# Mutating a nanobody against a MerR family regulator

The target is a MerR family transcriptional regulator from Paenibacillus: MLTYKIDEVAKQCGLTKRTIRYYEEIGLLPSPQRSEGNMRLYTQEDVDLLKKIVSAKEVLGFSLQELQRYISAAEILKGQREEYRERTDNLLPAERREMLEDMEAALNEQLELMEGKINSIRMLQTELEELRVRVRERKILLDKELGSAPS

The starting nanobody, numbered sequentially like the target, is: EVQLLESGGGLVQPGGSLRLSCAASGRTFSINLMGWFRQAPGKGREFVATISKSGYLIYYGDSVKGRFTISRDNSKNTAYLQMNSLRAEDTAVYYCAAGRTPQIGGPPPEQYDYWGQGTQVTVSS

A model of the two together, with the target as the first chain:
């Protein structure tokens, strides 16, 4: 299995080593494996997660708390989907239904976080649209003044 | 209902190793998080390690990082704690815990739905 040292991870993700250690401390990143010399070893899955965290924070404006909620929901979904696929024949219909309910709840949590971001963007868009209407109204008034001016 | 049964505790010299096991039975499909806590005499429960069902979200307490490794075998509904380089300070009753919601950063005991009865680990010369 390919592993990376913290310097390599920082370079690939555009982060400082301090930020990566902080994300570990607050739980956004799982505890890395350790070498015999107690050096942190990161996997490609860790790198991929860090890149998603950077994108979500920088592009979508997710708070750290929102990211923690999203990651928790994503892990429920991942673990339940894997078990559902592997053990479908060994589970009673009521048990399968309960697993699907857990998966739906996890999906609803992720969708709720996404809808919150969409609504924030829509609110700002509406404010700009209202301002644009006022600007256009002012231009129309000036156009009338200009069109009525003696040549 | 879920039942948890710990095993593998015992007496060991400083620097030694032990492997704890926690077998889950009952409604194990509902478990999304398994972990270990420990309690030394006269102290509260201290977080040791957790692992998510997928095996990806793994967290360790600061006092055990680099010395302890948590793993799980979902086909046996069992979590393991490999304890290396044991110290006198590791002496405690070790409790297995399980929960429905994976939590990041080593969640507090309140977030676990099921608990085992504990297994004693004693590190003594």

All structures and binding effects here are computed rather than measured, and may be mistaken.

## Trial 1: P to F at position 102, I to L at position 104

In the nanobody's CDR3, P102 rests on target I76 and hydrogen-bonds through its backbone to S72, while I104 touches target G27 and Q68. With both mutations the modelled interaction gets stronger, and this becomes the best design so far.

F102 keeps the hydrogen bond and spreads across target S72, E75 and I76. L104 additionally reaches target L28, I71 and S72. Fuller nonpolar coverage of this helix probably helps, though neither mutation can be credited alone.

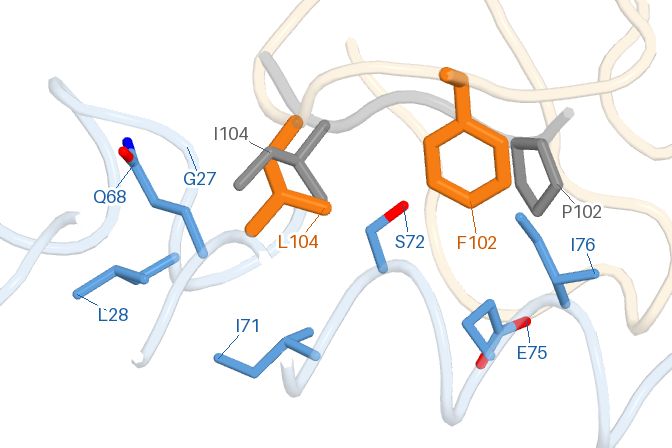
P to F at position 102 and I to L at position 104, with old side chains gray, new ones orange and target residues, including L28, I71, S72 and I76, blue. These views use one predicted model apiece and draw its polar contacts as dashes; a bond that most other predictions lack is treated as absent in the text.

## Trial 2: L to R at position 57, G to Q at position 105

L57 in CDR2 lies against target P30 and E75, and G105 in CDR3 grazes target G27. The pair is predicted to be harmful and is dropped.

R57 gains a salt bridge to target E75 and hydrogen bonds to the backbone of target G27 and L28; Q105 only brushes Q68. However, nanobody Y56 loses its bonds to the backbone of target E45 and D46, and nanobody I58 loses its backbone pairing with target S31. The new bonds may come at the cost of unseating CDR2.

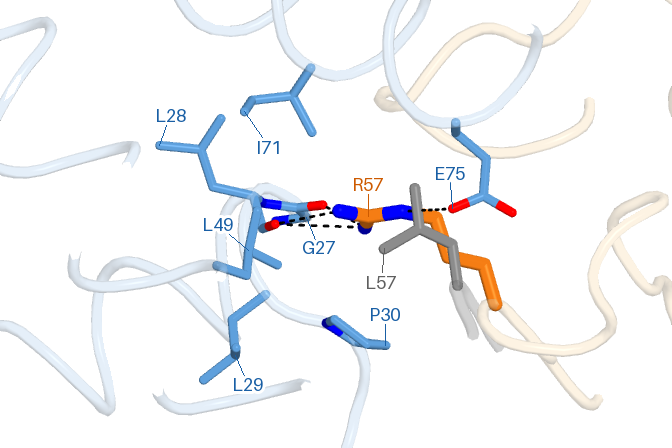
L to R at position 57, with target G27, L28, P30 and E75.

## Trial 3: R to T at position 27, L to I at position 57

The nanobody's R27, in CDR1, forms salt bridges with target E98 and D102, while L57 touches P30 and E75. This variant is a poorer predicted binder than the best design so far.

I57 keeps leucine's partners, but T27 finds no lasting contact. Threonine is short and uncharged, so losing the link to the acidic patch is the likelier cause.

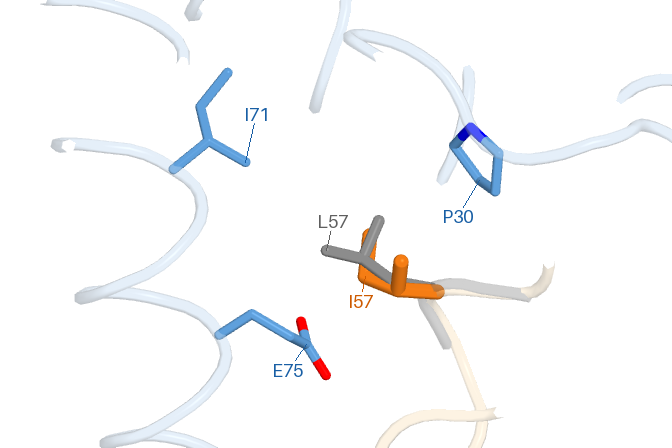
L to I at position 57, with target P30, I71 and E75.

## Trial 4: K to R at position 53, L to G at position 57

K53 in CDR2 lies along target G79 and forms a salt bridge with E83; L57 covers target P30 and E75. The modelled interaction gets much weaker.

R53 preserves the salt bridge, whereas G57 hardly reaches the target, and nanobody Y56 again loses its bonds to the target backbone. Glycine probably leaves a gap and loosens the loop.

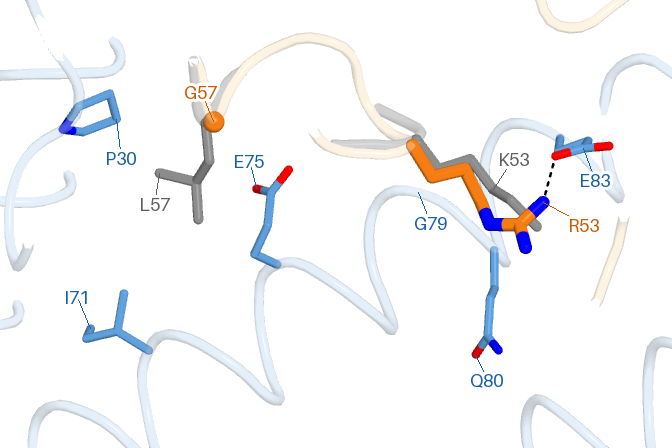
K to R at position 53 and L to G at position 57, with target P30, E75, G79 and E83.

## Trial 5: S to D at position 54, L to V at position 57

S54 in CDR2 hydrogen-bonds to target E75 and touches K78, while L57 meets E75 and P30. These mutations are predicted to be very harmful.

The complex cannot be modelled reliably, so the new contacts are unknown. Aspartate plausibly puts a repelling charge where a hydroxyl served target E75, and the shorter valine may cover less of P30.

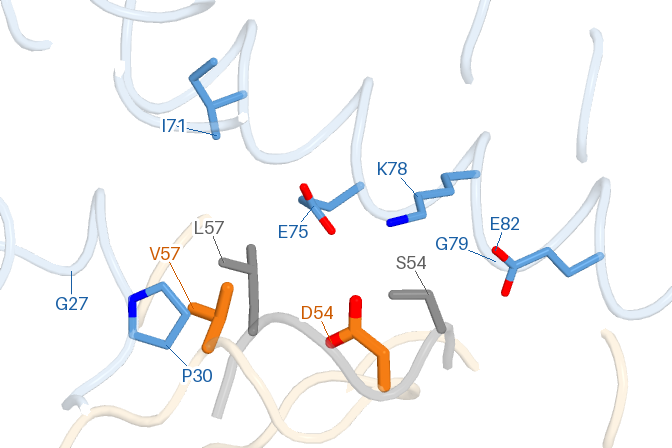
S to D at position 54 and L to V at position 57, with target P30, E75 and K78.

## Trial 6: S to G at position 54, Y to I at position 56

S54 supplies a hydrogen bond to target E75. Y56, also in CDR2, nestles among target P30, E45, D46 and L49, hydrogen-bonding to D46 and the nearby backbone. The result is a far poorer predicted binder.

No trustworthy binding arrangement emerges. Both mutations remove a hydroxyl, and isoleucine also lacks tyrosine's flat ring, so CDR2 may lose its anchoring.

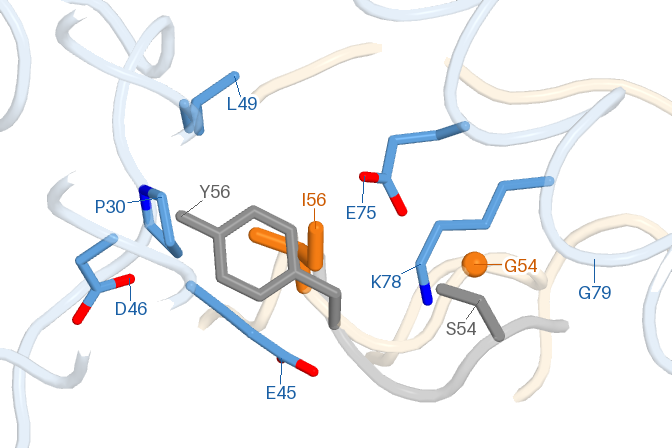
S to G at position 54 and Y to I at position 56, with target P30, D46, L49 and E75.

## Trial 7: Y to K at position 56, L to I at position 104

Y56 sits between target P30, L49 and the acidic E45 and D46. L104 contacts target G27, L28, Q68, I71 and S72. Together the mutations make the modelled interaction far weaker.

The nanobody's placement becomes uncertain. Because the starting design accommodates I104, suspicion falls on K56: a positive charge near acidic residues seems no substitute for tyrosine's ring and hydroxyl.

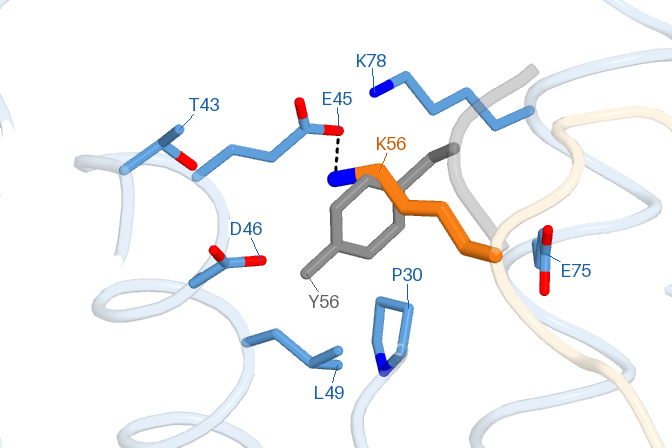
Y to K at position 56, with target P30, E45, D46 and L49.

## Trial 8: L to D at position 57, T to E at position 101

L57 leans on target P30 and E75, and T101 in CDR3 just skims target I76. Severe harm to binding is predicted.

There is no dependable model of the contacts. Both mutations bring negative charge toward an acidic target surface, and repulsion between D57 and target E75 is a reasonable guess.

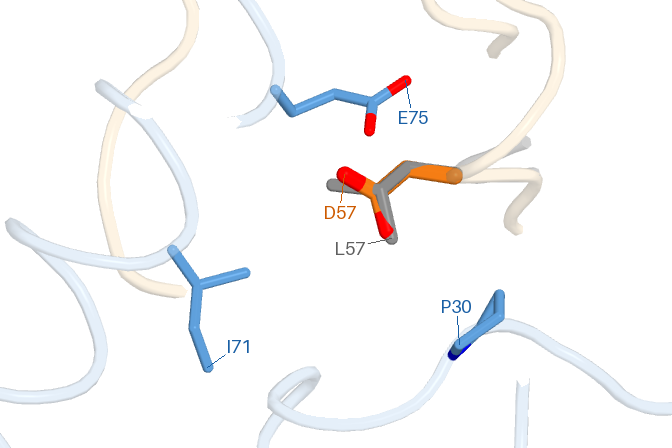
L to D at position 57, overlaid on the earlier design's pose, with target P30, I71 and E75.

## Trial 9: S to R at position 30, L to R at position 57

The nanobody's S30, in CDR1, scarcely reaches target D102, while L57 touches target P30 and E75. This is a much poorer predicted binder than the best design so far.

R30 forms salt bridges with target E98 and D102, and R57 repeats its bonds from trial 2. Meanwhile, nanobody R27 gives up target D102, and nanobody F29 leaves Q80 and E83. These contacts do not explain so large a decline.

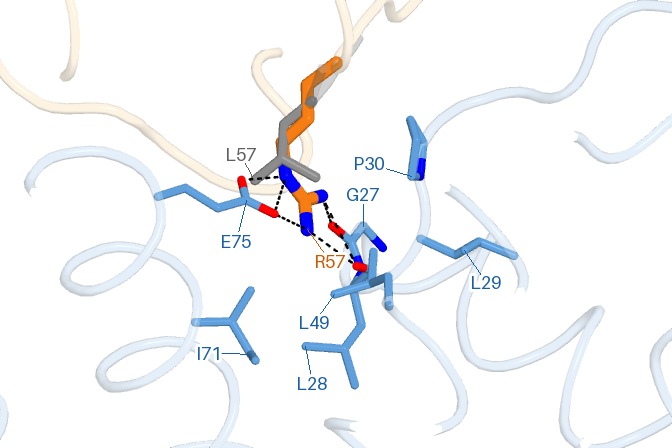
L to R at position 57, with target G27, L28, P30 and E75.

## Trial 10: F to L at position 29, L to M at position 104

The nanobody's F29, in CDR1, lies against target Q80, E83, M99, D102 and M103. L104 occupies the patch around target L28 and I71. The modelled interaction weakens sharply.

The variant settles into no reliable position. Both replacements remain hydrophobic, so shape may matter: leucine lacks the broad ring, and methionine is more flexible than leucine. Either could be responsible.

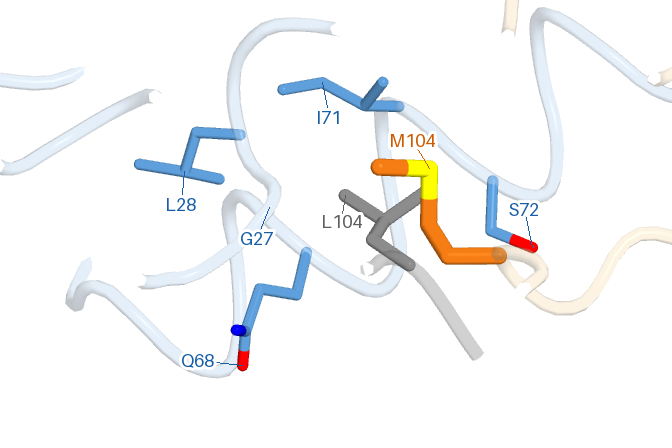
L to M at position 104, overlaid on the earlier design's pose, with target L28, Q68, I71 and S72.

## Trial 11: Y to L at position 59, G to K at position 105

Y59 in CDR2 rests on target G27 and P30 and hydrogen-bonds to the backbone of G27, which nanobody G105 only grazes. The mutations are predicted to be highly harmful.

The new contacts cannot be established. Leucine cannot make tyrosine's hydrogen bond, a plausible cause, although the long, charged K105 may also interfere.

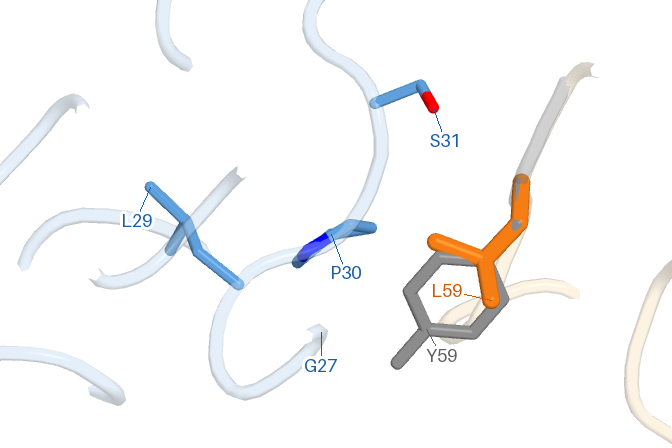
Y to L at position 59, overlaid on the earlier design's pose, with target G27, P30 and S31.

## Trial 12: S to G at position 30, S to E at position 52

Nanobody S30 has only fleeting contact with target D102, whereas S52 in CDR2 sits against target E75 and hydrogen-bonds to it. A far poorer predicted binder results.

No convincing complex is found. E52 is the likelier culprit, since it swaps a small hydrogen-bond donor for a larger acid beside target E75.

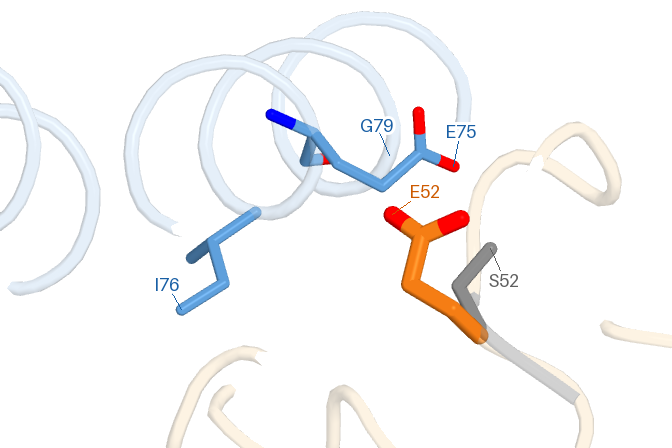
S to E at position 52, overlaid on the earlier design's pose, with target E75, I76 and G79.

## Trial 13: S to R at position 30, L to Y at position 57

Nanobody S30 sits at the fringe of target D102, and L57 contacts target P30 and E75. The pair is predicted to be helpful, and it is carried forward as the best design so far.

R30 again bridges to target E98 and D102. Y57 keeps leucine's partners and extends to target L49 and I71. Trial 9 differs only at position 57, so tyrosine clearly suits this site better than arginine, probably by covering more nonpolar surface. Whether R30 itself helps remains unresolved.

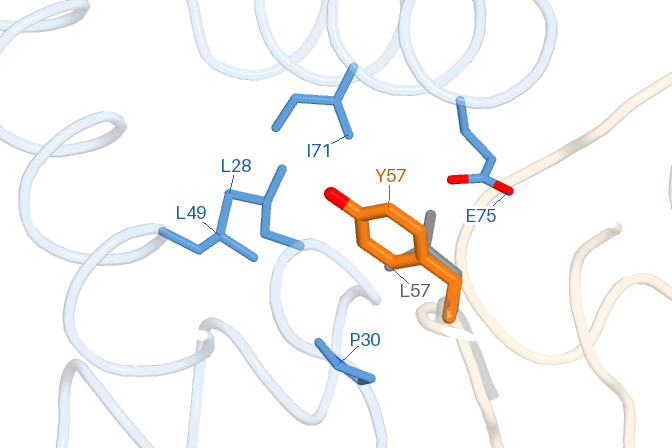
L to Y at position 57, with target P30, L49, I71 and E75.

## Trial 14: Y to L at position 57, Y to F at position 59

Y57 spans target P30, L49, I71 and E75, while Y59 touches target P30 and hydrogen-bonds to the backbone of G27. The modelled interaction becomes much weaker.

The binding geometry is left uncertain. Earlier designs dock with L57, which suggests that the hydroxyl missing from F59 matters, in line with trial 11. Shrinking residue 57 probably adds to the loss.

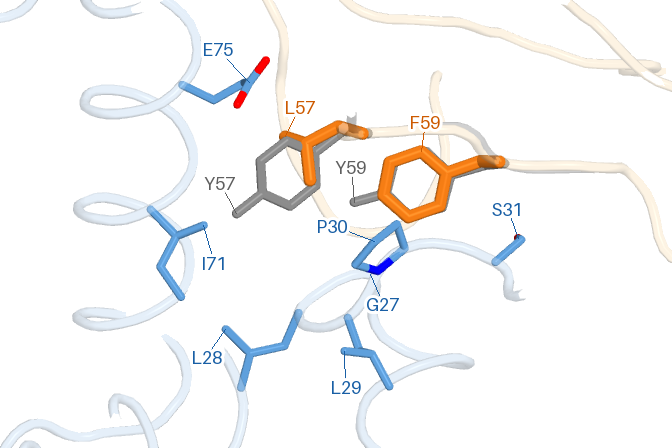
Y to L at position 57 and Y to F at position 59, with target G27, P30, I71 and E75.

## Trial 15: K to S at position 53, L to F at position 104

K53 touches target G79 and pairs with E83, and L104 contacts target G27, L28, Q68 and I71. These mutations are predicted to be very harmful and are not kept.

S53 loses the salt bridge and makes only glancing contact. F104 keeps leucine's partners and adds target S72, but nanobody Y60 parts from target S31. The lost charge pair, a shift caused by the bulkier ring, or both could be to blame.

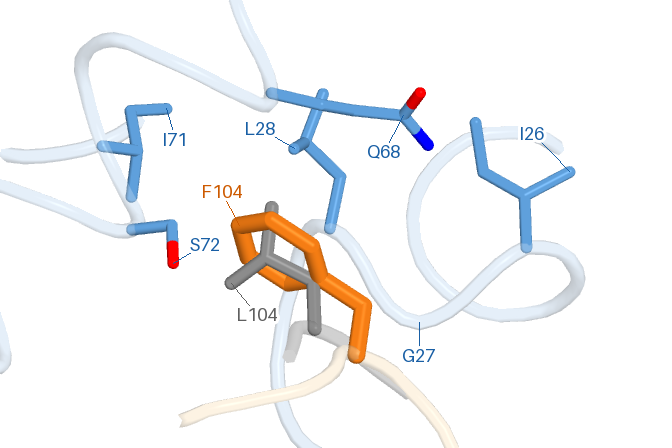
L to F at position 104, with target G27, L28, Q68, I71 and S72.

## The final design and the target's preferences

The best design overall comes from trial 13 and is a far better predicted binder than the start. It carries S to R at position 30, L to Y at position 57, P to F at position 102 and I to L at position 104.

Its sequence is: EVQLLESGGGLVQPGGSLRLSCAASGRTFRINLMGWFRQAPGKGREFVATISKSGYYIYYGDSVKGRFTISRDNSKNTAYLQMNSLRAEDTAVYYCAAGRTFQLGGPPPEQYDYWGQGTQVTVSS

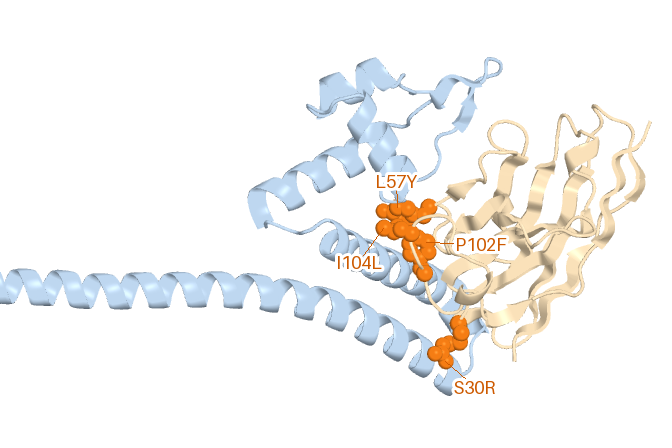
The whole final complex, with the target pale blue, the nanobody pale orange and side chains that differ from the start as orange spheres.

The predictions favor a CDR2 with tyrosines at positions 56, 57 and 59, gathered around target P30. Y56 and Y59 add hydrogen bonds, while Y57 reaches target L49 and I71. Small hydroxyl side chains at nanobody positions 52 and 54 suit target E75. In CDR3, F102 and L104 provide nonpolar cover for the helix bearing target I71 and I76, and in CDR1 the ring of F29 meets target M99.

Positive charge appears useful at nanobody position 53, facing target E83, and at position 27, facing E98, where R30 also reaches. Since mutations always come in pairs, most of these preferences are inferences. The predictions argue against acids near target E75, against shrinking residue 57, and against trading the CDR2 tyrosines for charged or hydroxyl-free side chains, even where a new salt bridge is on offer.